# Designing a nanobody against an RNA-binding protein from Hyphomicrobiales

The target is an RNA-binding protein from Hyphomicrobiales: MANSRSCIVSRREMEKEALLRFVAGPDNRIYPDLKETLPGRGVWVEARRACVEQAVAKNLFARSLKAQVTAEEDLADTVGRLLADRAIQALALARKAGLVVTGFVKVDGTIRSNQASLLFHGSDAAQDGRRKLAQAITFVRKMGGDEVAVFDCWTSAEMGTALGLDAATHAAAMEGGATSALRRAVERWLAYEGKPAGNGPENGHAATAGKGGSGDLN

The starting nanobody binder, numbered sequentially, is: DVQLVESGGGLVQPGGSLRLSCAASGDTSGLFGMGWYRQAPGKQRELVATIIHNGIIFYADSVKGRFTISRDNAKNTVYLQMNSLRPEDTAVYYCNAAQPSESGRFEDYWGQGTLVTVSS

Here is the predicted structure of the unmutated complex.
């Protein structure tokens, strides 16, 4: 199938969305190619830090390419930075599209009006604020509202910088194309780093909430 | 079919700075990336820094933290800002670009070189 490739580490066939492409450059160095725009023969590695580290440690790029190529020892760190940068950039783009609100009152109201698709807490946010916004999500869900995916992957300062503020302790993103791209970028980054996607399920598995629980009431 | 023209070399004191420029012209579509190599007398040419089409940058360990590569896509020009220069940075600096050819091999293009001398 055109959208499946084999991981050089696990040897498992996977969808390209679960994989990272790497190419050898003219300098015989291995470069990550997250957007699949670099020319040349690519090899694929499962999109997990540990898999990239294994590929480097076991010299699997050279073996798979059958070529004298060098992967930097910090290649996995480079990939992590690239994914993190894309995720924070996607937040800024969603803000630019008018889909992001900040501040506890606005975030709470956006959730309670069933307009939020994503909720971000600063990683340094106090537990009280997190608990109150979780209550808002529970309220909306009980009233038949949509699921809200929850993340805490940025500090208040990092989130603030991306949003043009000194800090942002909480942010909510409303449904839209830029928010969908933001969710994909965050989930890909967190999966790479081996971090849970908050207490919620992963992207596709957030939809398992559509099982309506046991159907019990009430 | 790619021409590269370097500029910005010269004589500078230790601790000083220089900025090299490399303008690319011709058939520049499809370049994998652009970068800088250097060759000191009696030594092999070595990679200094590269900036890949997708924005990834590599620096040799010997220049990391002191040199900064950047690119102006509108002008097809890359720059090398060299700070905290040392006598061992003395070399001819060459701009390089590479483009895939048939069968996945790369064709390298080189500028004429610009001399950087770091000396008291």
């Amino acid at each position: 199938m055109a959208n499946s490739r084999s991981c050089i580490v696990s040897r498992r066939e996977m969808e390209k969305e679960a994989l990272l492409r790497f190419v050898a450059g003219p300098d015989n160095r291995i470069y990550p190619d997250l957007k699949e725009t670099l020319p040349g023969r690519g090899v694929w590695v499962e999109a997990r830090r540990a898999c990239v580290e294994q590929a480097v440690a076991k010299n699997l790029f050279a073996r798979s390419l059958k070529a004298q190529v060098t992967a930097e020892e910090d290649l996995a760190d480079t990939v992590g930075r690239l994914l993190a940068d894309r995720a924070i950039q996607a937040l800024a783009l969603a803000r630019k599209a008018g889909l992001v609100v900040t501040g506890f009152v606005k975030v709470d109201g956006t959730i309670r009006s069933n307009q939020a698709s994503l909720l971000f807490h600063g990683s340094d946010a106090a537990q009280d604020g997190r608990r109150k916004l979780a209550q808002a999500i529970t309220f909306v869900r009980k009233m038949g509202g949509d699921e809200v995916a929850v993340f805490d992957c940025w500090t208040s300062a990092e989130m603030g910088t991306a949003l043009g503020l000194d800090a942002a302790t909480h942010a909510a993103a409303m449904e839209g194309g830029a928010t969908s791209a933001l969710r994909r970028a965050v989930e890909r980054w967190l999966a790479y780093e081996g971090k849970p996607a908050g207490n919620g399920p992963e992207n596709g598995h957030a939809a398992t909430a559509g099982k309506g629980g046991s159907g019990d009431l009430n | 079919d790619v021409q590269l023209v370097e500029s910005g070399g010269g004589l500078v004191q230790p601790g000083g700075s220089l900025r090299l420029s490399c303008a690319a012209s011709g058939d520049t579509s499809g370049l994998f990336g652009m970068g800088w190599y250097r060759q000191a007398p009696g030594k092999q040419r070595e990679l200094v820094a590269t900036i890949i089409h997708n924005g990834i940058i590599f620096y040799a360990d010997s220049v990391k933290g002191r040199f900064t590569i950047s690119r102006d896509n509108a002008k097809n020009t890359v720059y090398l800002q060299m700070n905290s220069l040392r006598p061992e940075d003395t070399a001819v600096y060459y701009c390089n670009a590479a483009q895939p050819s048939e069968s996945g091999r790369f064709e390298d293009y080189w500028g004429q070189g610009t001399l950087v001398t770091v000396s008291s």

All structures and changes in binding described here are predictions rather than measurements.

## 1. Position 54

The first candidate mutates binder asparagine 54 to leucine. This CDR2 asparagine hydrogen-bonds to the backbone of target Pro32 and rests against Leu38. Predicted affinity is much lower than for the starting design, and no reliable pose emerges. Leucine's larger, nonpolar side chain may fit poorly beside polar backbone.

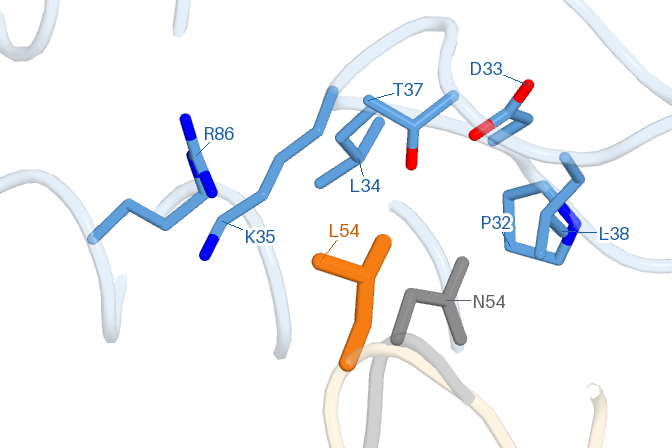
Asparagine 54 to leucine near target Pro32 and Leu38, with the old side chain gray, the new orange and target residues blue. The close-ups each come from a single predicted structure, whose polar contacts are dashed; the text goes by what most predictions agree on, which may be fewer bonds.

## 2. Positions 32 and 98

Phenylalanine 32 to tyrosine is paired with alanine 98 to methionine. The binder's ring lies among target Val23, Gly25, Pro26, Tyr31, Leu38 and Pro39, while its alanine meets Pro26. The modelled interface deteriorates sharply, leaving the binder's placement uncertain. Either a buried hydroxyl or added bulk could be responsible.

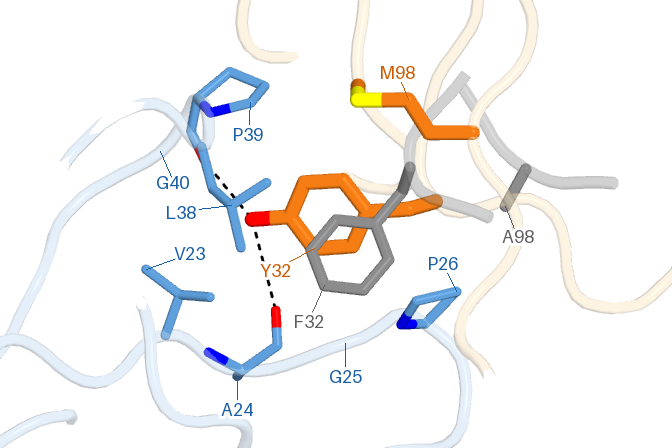
Phenylalanine 32 to tyrosine and alanine 98 to methionine near target Pro26 and Leu38.

## 3. Positions 54, 58 and 106

This candidate combines asparagine 54 to threonine, phenylalanine 58 to asparagine and phenylalanine 106 to tryptophan. On the target, the old residues respectively contact Pro32 and Leu38, Arg29 and Glu72, and Gly25 and Pro26. The predicted effect is positive, making this the running best.

In a shifted pose, binder Trp106 keeps the phenylalanine's contacts, reaches target Pro39 and hydrogen-bonds to the Ala24 backbone. Binder Asn58 lies against target Arg29 and hydrogen-bonds to Tyr31, while binder Thr54 only grazes target Leu82. Elsewhere, binder Thr50 gains a hydrogen bond to target Asp27 and binder Ile56 reaches target Thr78, although binder Phe32 loses some packing. The new hydrogen bonds plausibly help, but no single mutation can be credited.

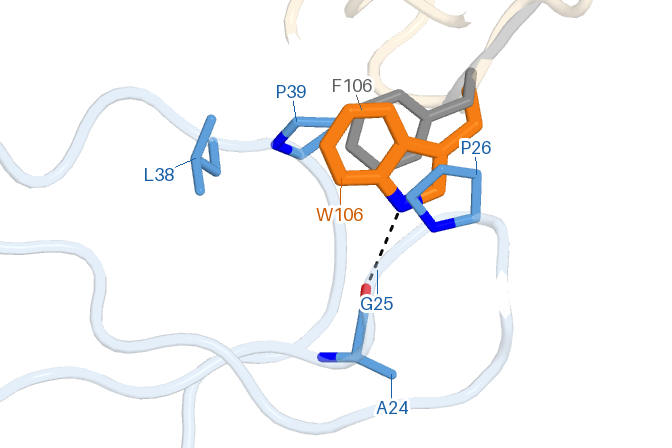
Phenylalanine 106 to tryptophan near target Ala24, Pro26 and Pro39.

## 4. Positions 32, 104 and 106

The mutations are phenylalanine 32 to valine, glycine 104 to leucine and tryptophan 106 to leucine. The phenylalanine covers target Pro26, Tyr31 and Leu38, the glycine skims Pro39 and Gly40, and the tryptophan bridges Ala24–Pro26 and Pro39. Predicted affinity is far lower, with no dependable pose. Losing both aromatic side chains probably removes important packing.

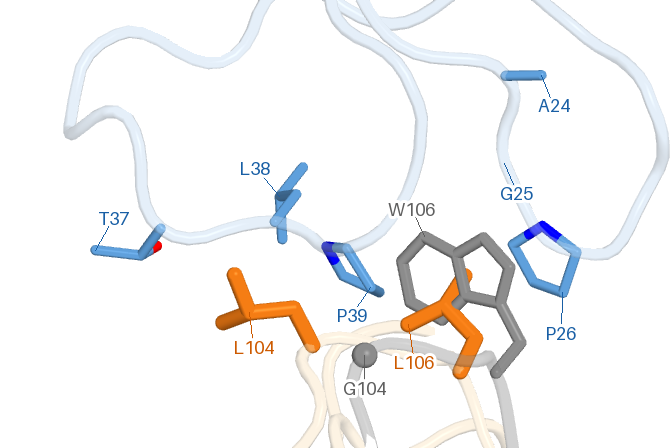
Tryptophan 106 and glycine 104, each to leucine, near target Pro26 and Pro39.

## 5. Positions 59 and 104

Tyrosine 59 to tryptophan and glycine 104 to isoleucine alter peripheral binder residues, the first brushing target Arg29 and the second Pro39 and Gly40. The predicted effect is strongly negative, and the binder cannot be placed with confidence. Such light contacts do not explain this, though CDR3 may need glycine's backbone freedom.

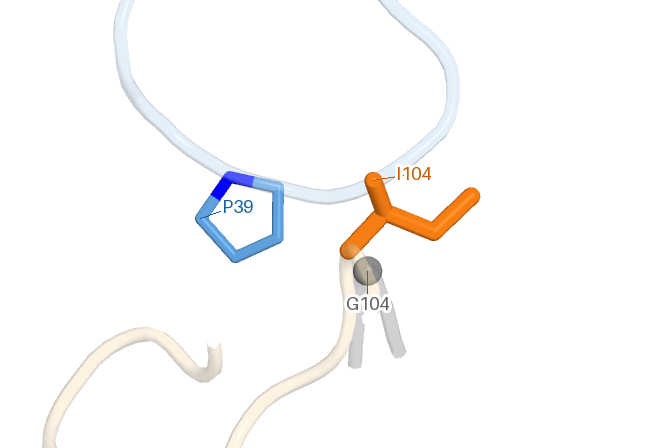
Glycine 104 to isoleucine beside target Pro39.

## 6. Position 106

Tryptophan 106 to methionine replaces the ring that hydrogen-bonds to target Ala24 and covers Gly25, Pro26 and Pro39. The modelled interface deteriorates. The binder adopts a different pose, with its methionine against target Tyr31 and Leu38, suggesting that the flat indole and its NH help set the orientation.

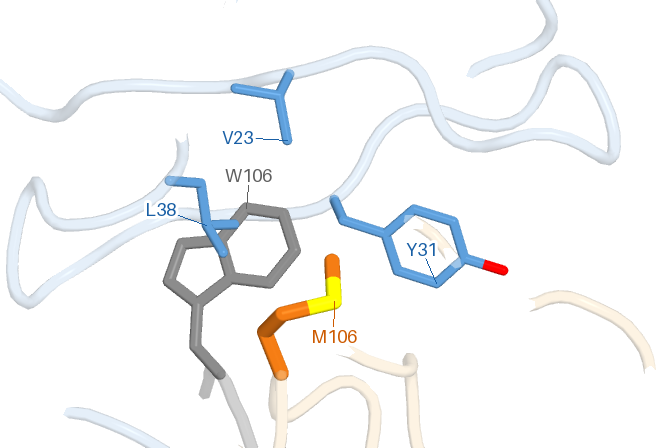
Tryptophan 106 to methionine with target Val23, Tyr31 and Leu38.

## 7. Position 52

Isoleucine 52 to valine shortens a binder side chain resting on target Tyr31. Predicted affinity is higher, and valine enters the running best. Its contact partner is unchanged, so the cause is unclear; the smaller branch may sit more comfortably against the ring.

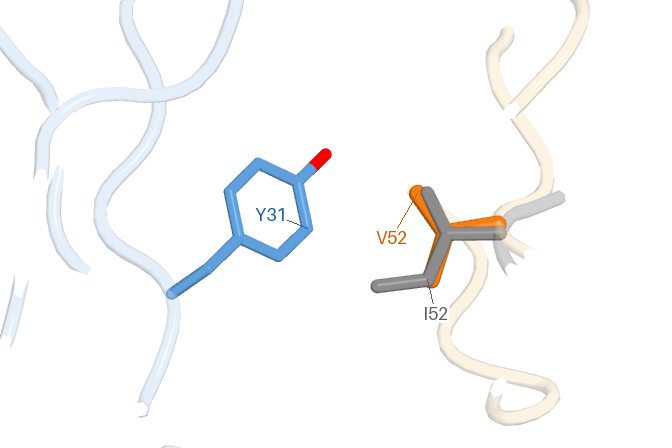
Isoleucine 52 to valine beside target Tyr31.

## 8. Position 100

Proline 100 to arginine changes a CDR3 residue lying against target Pro39. The predicted effect is negative. Arginine touches target Pro39 and Gly40, and binder Phe32 regains packing as the pose shifts. However, binder Trp106 loses its hydrogen bond and binder Asn58 leaves target Arg29, losses that appear to outweigh the gains.

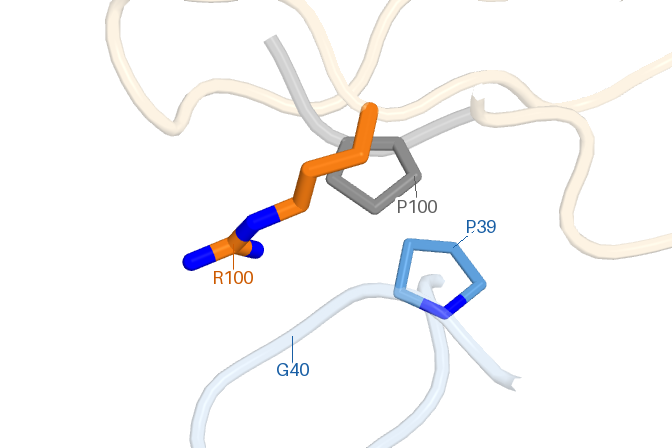
Proline 100 to arginine near target Pro39 and Gly40.

## 9. Position 53

Histidine 53 to leucine alters a binder residue with no consistent target partner. This candidate has lower predicted affinity, although leucine reaches target Leu38. The contacts leave the decline unexplained.

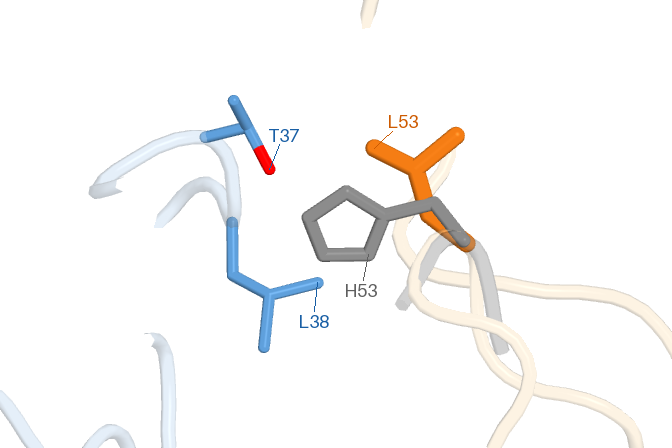
Histidine 53 to leucine near target Thr37 and Leu38.

## 10. Positions 52 and 106

Valine 52 to isoleucine accompanies tryptophan 106 to tyrosine. The valine meets target Tyr31, while the tryptophan spans Ala24–Pro26, Leu38 and Pro39. The modelled interface deteriorates severely and yields no trustworthy pose. Since earlier designs dock with isoleucine, tyrosine is the likelier culprit, perhaps because it cannot reproduce the indole's shape and hydrogen-bond geometry.

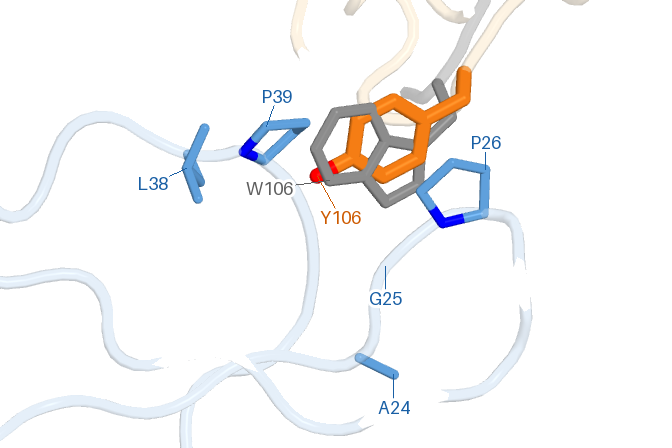
Tryptophan 106 to tyrosine near target Ala24, Leu38 and Pro39.

## 11. Positions 28, 100 and 106

Here threonine 28 to isoleucine joins proline 100 to arginine and tryptophan 106 to phenylalanine. The threonine has no stable contact, the other two share target Pro39, and the tryptophan also holds Ala24–Pro26 and Leu38. Predicted affinity is lower.

The pose shifts, and binder Arg100 hydrogen-bonds to the backbones of target Ala24 and Pro39. Binder Phe106 retains only target Gly25 and Pro26, while binder Ile28 stays unengaged. The arginine's bonds and extra packing by binder Phe32 seemingly cannot offset the smaller ring and CDR2's lost packing against target Arg29 and Thr78.

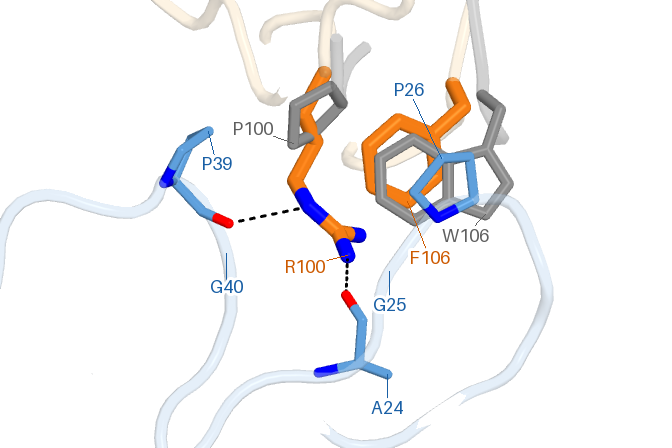
Tryptophan 106 to phenylalanine and proline 100 to arginine near target Ala24 and Pro39.

## 12. Positions 33 and 108

Glycine 33 to methionine is combined with aspartate 108 to asparagine. The glycine lacks a regular partner, and the aspartate brushes target Pro26. The modelled interface improves, and both mutations join the running best. Binder Met33 now lies against target Pro26, Asp27 and Tyr31, whereas binder Asn108 remains marginal. The flexible methionine probably fills unused space, although its contribution is not isolated.

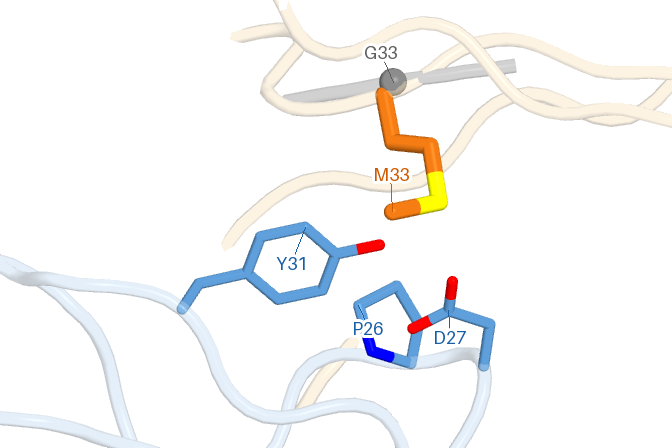
Glycine 33 to methionine near target Pro26, Asp27 and Tyr31.

## 13. Positions 50, 55 and 58

The binder receives threonine 50 to glutamate, glycine 55 to serine and asparagine 58 to serine. The threonine grazes target Asp27 and Tyr31, the glycine has no lasting contact, and the asparagine engages Arg29 and Tyr31. Together, their predicted effect is negative.

Binder Glu50 forms a salt bridge with target Arg29 and a hydrogen bond with Tyr31, but sits close to Asp27. Binder Ser58 hydrogen-bonds to target Arg29, and binder Ser55 skims target Arg81. Repulsion between the carboxylates may outweigh these new interactions.

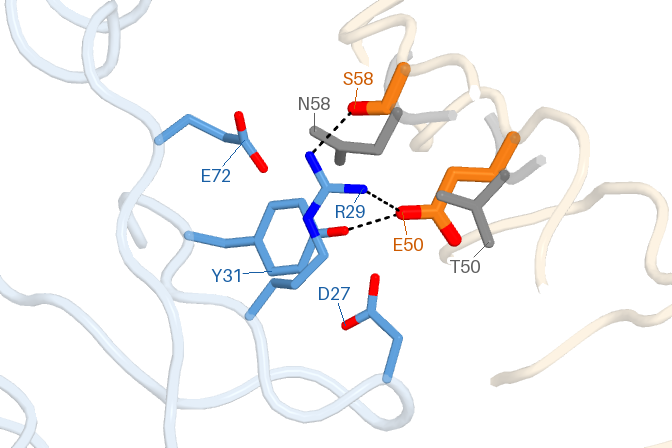
Threonine 50 to glutamate and asparagine 58 to serine near target Asp27, Arg29 and Tyr31.

## 14. Positions 28, 100 and 108

This candidate carries threonine 28 to isoleucine, proline 100 to phenylalanine and asparagine 108 to aspartate. The threonine is unengaged, the proline meets target Pro39, and the asparagine grazes Pro26. Predicted affinity is much lower. Binder Phe100 still meets target Pro39, neither of the other new residues makes steady contact, and binder Trp106 loses target Leu38. These modest differences hardly explain the drop; proline may help shape CDR3.

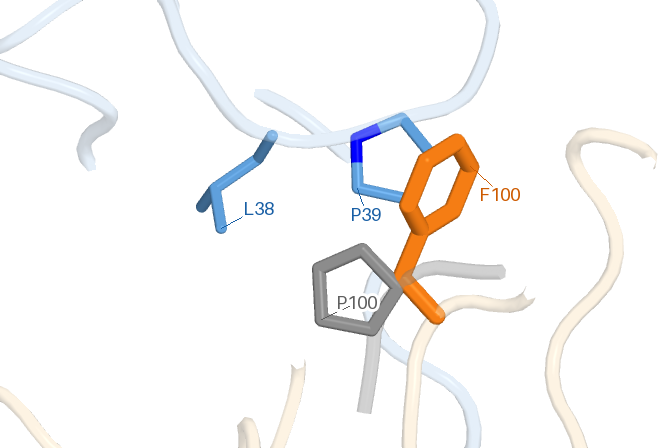
Proline 100 to phenylalanine near target Leu38 and Pro39.

## 15. Positions 32, 98 and 108

Phenylalanine 32 to tyrosine comes with alanine 98 to proline and asparagine 108 to glutamine. All three old residues border target Pro26, the asparagine only lightly, and the phenylalanine also covers Tyr31 and Leu38. The modelled interface deteriorates.

Binder Pro98 and Gln108 contact target Pro26, but binder Tyr32 keeps only target Leu38. The binder's Met33 also loses packing and its Trp106 the hydrogen bond, suggesting a disturbance that spreads through closely fitted neighbours.

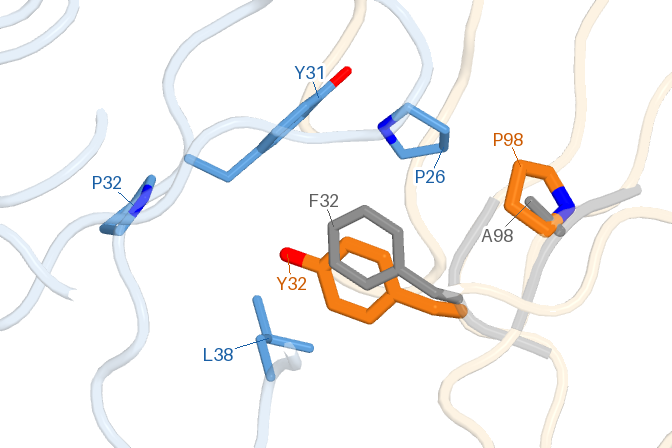
Phenylalanine 32 to tyrosine and alanine 98 to proline near target Pro26, Tyr31 and Leu38.

## 16. Positions 104, 105 and 106

CDR3 takes glycine 104 to lysine, arginine 105 to leucine and tryptophan 106 to leucine. The glycine and arginine lightly touch the target around Pro39, while the tryptophan spans Ala24–Pro26, Leu38 and Pro39. The predicted effect is strongly negative, with no credible pose. This agrees with other tryptophan replacements, although the neighbouring mutations may contribute.

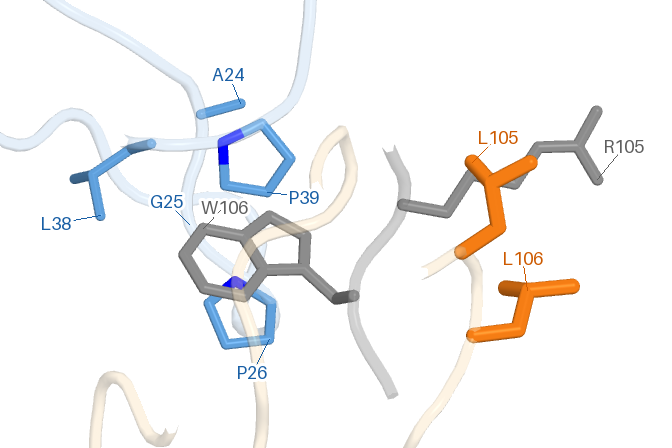
Tryptophan 106 and arginine 105, each to leucine, near target Pro26 and Pro39.

## What the predictions favor

Candidate 12 is the best overall and carries forward the mutations of candidates 3 and 7. Its predicted affinity is far higher than the starting design's, and its interface is modelled with moderate confidence.

Its sequence is: DVQLVESGGGLVQPGGSLRLSCAASGDTSGLFMMGWYRQAPGKQRELVATIVHTGIINYADSVKGRFTISRDNAKNTVYLQMNSLRPEDTAVYYCNAAQPSESGRWENYWGQGTLVTVSS

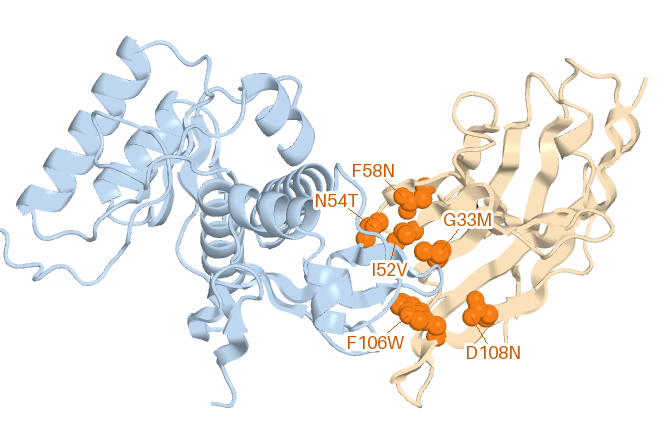
The final complex, with the target pale blue, the binder pale orange and mutated side chains as orange spheres.

The predictions favor nonpolar packing around target Pro26, Tyr31, Leu38 and Pro39, supported by uncharged hydrogen bonds. The clearest binder preference is tryptophan at 106, which offers both a broad ring and a donor for the target's Ala24 backbone. Valine is preferred to isoleucine at 52, and proline is worth keeping at 100. Combined mutations also support phenylalanine at 32, methionine at 33, small alanine at 98 and neutral polar residues at 54, 58 and 108.

They disfavor leucine at binder positions 53 and 54 and, less certainly, bulk at 104 or an acidic residue at 50, beside target Asp27. Added contacts tend not to help when they come at the expense of the tryptophan's hydrogen bond.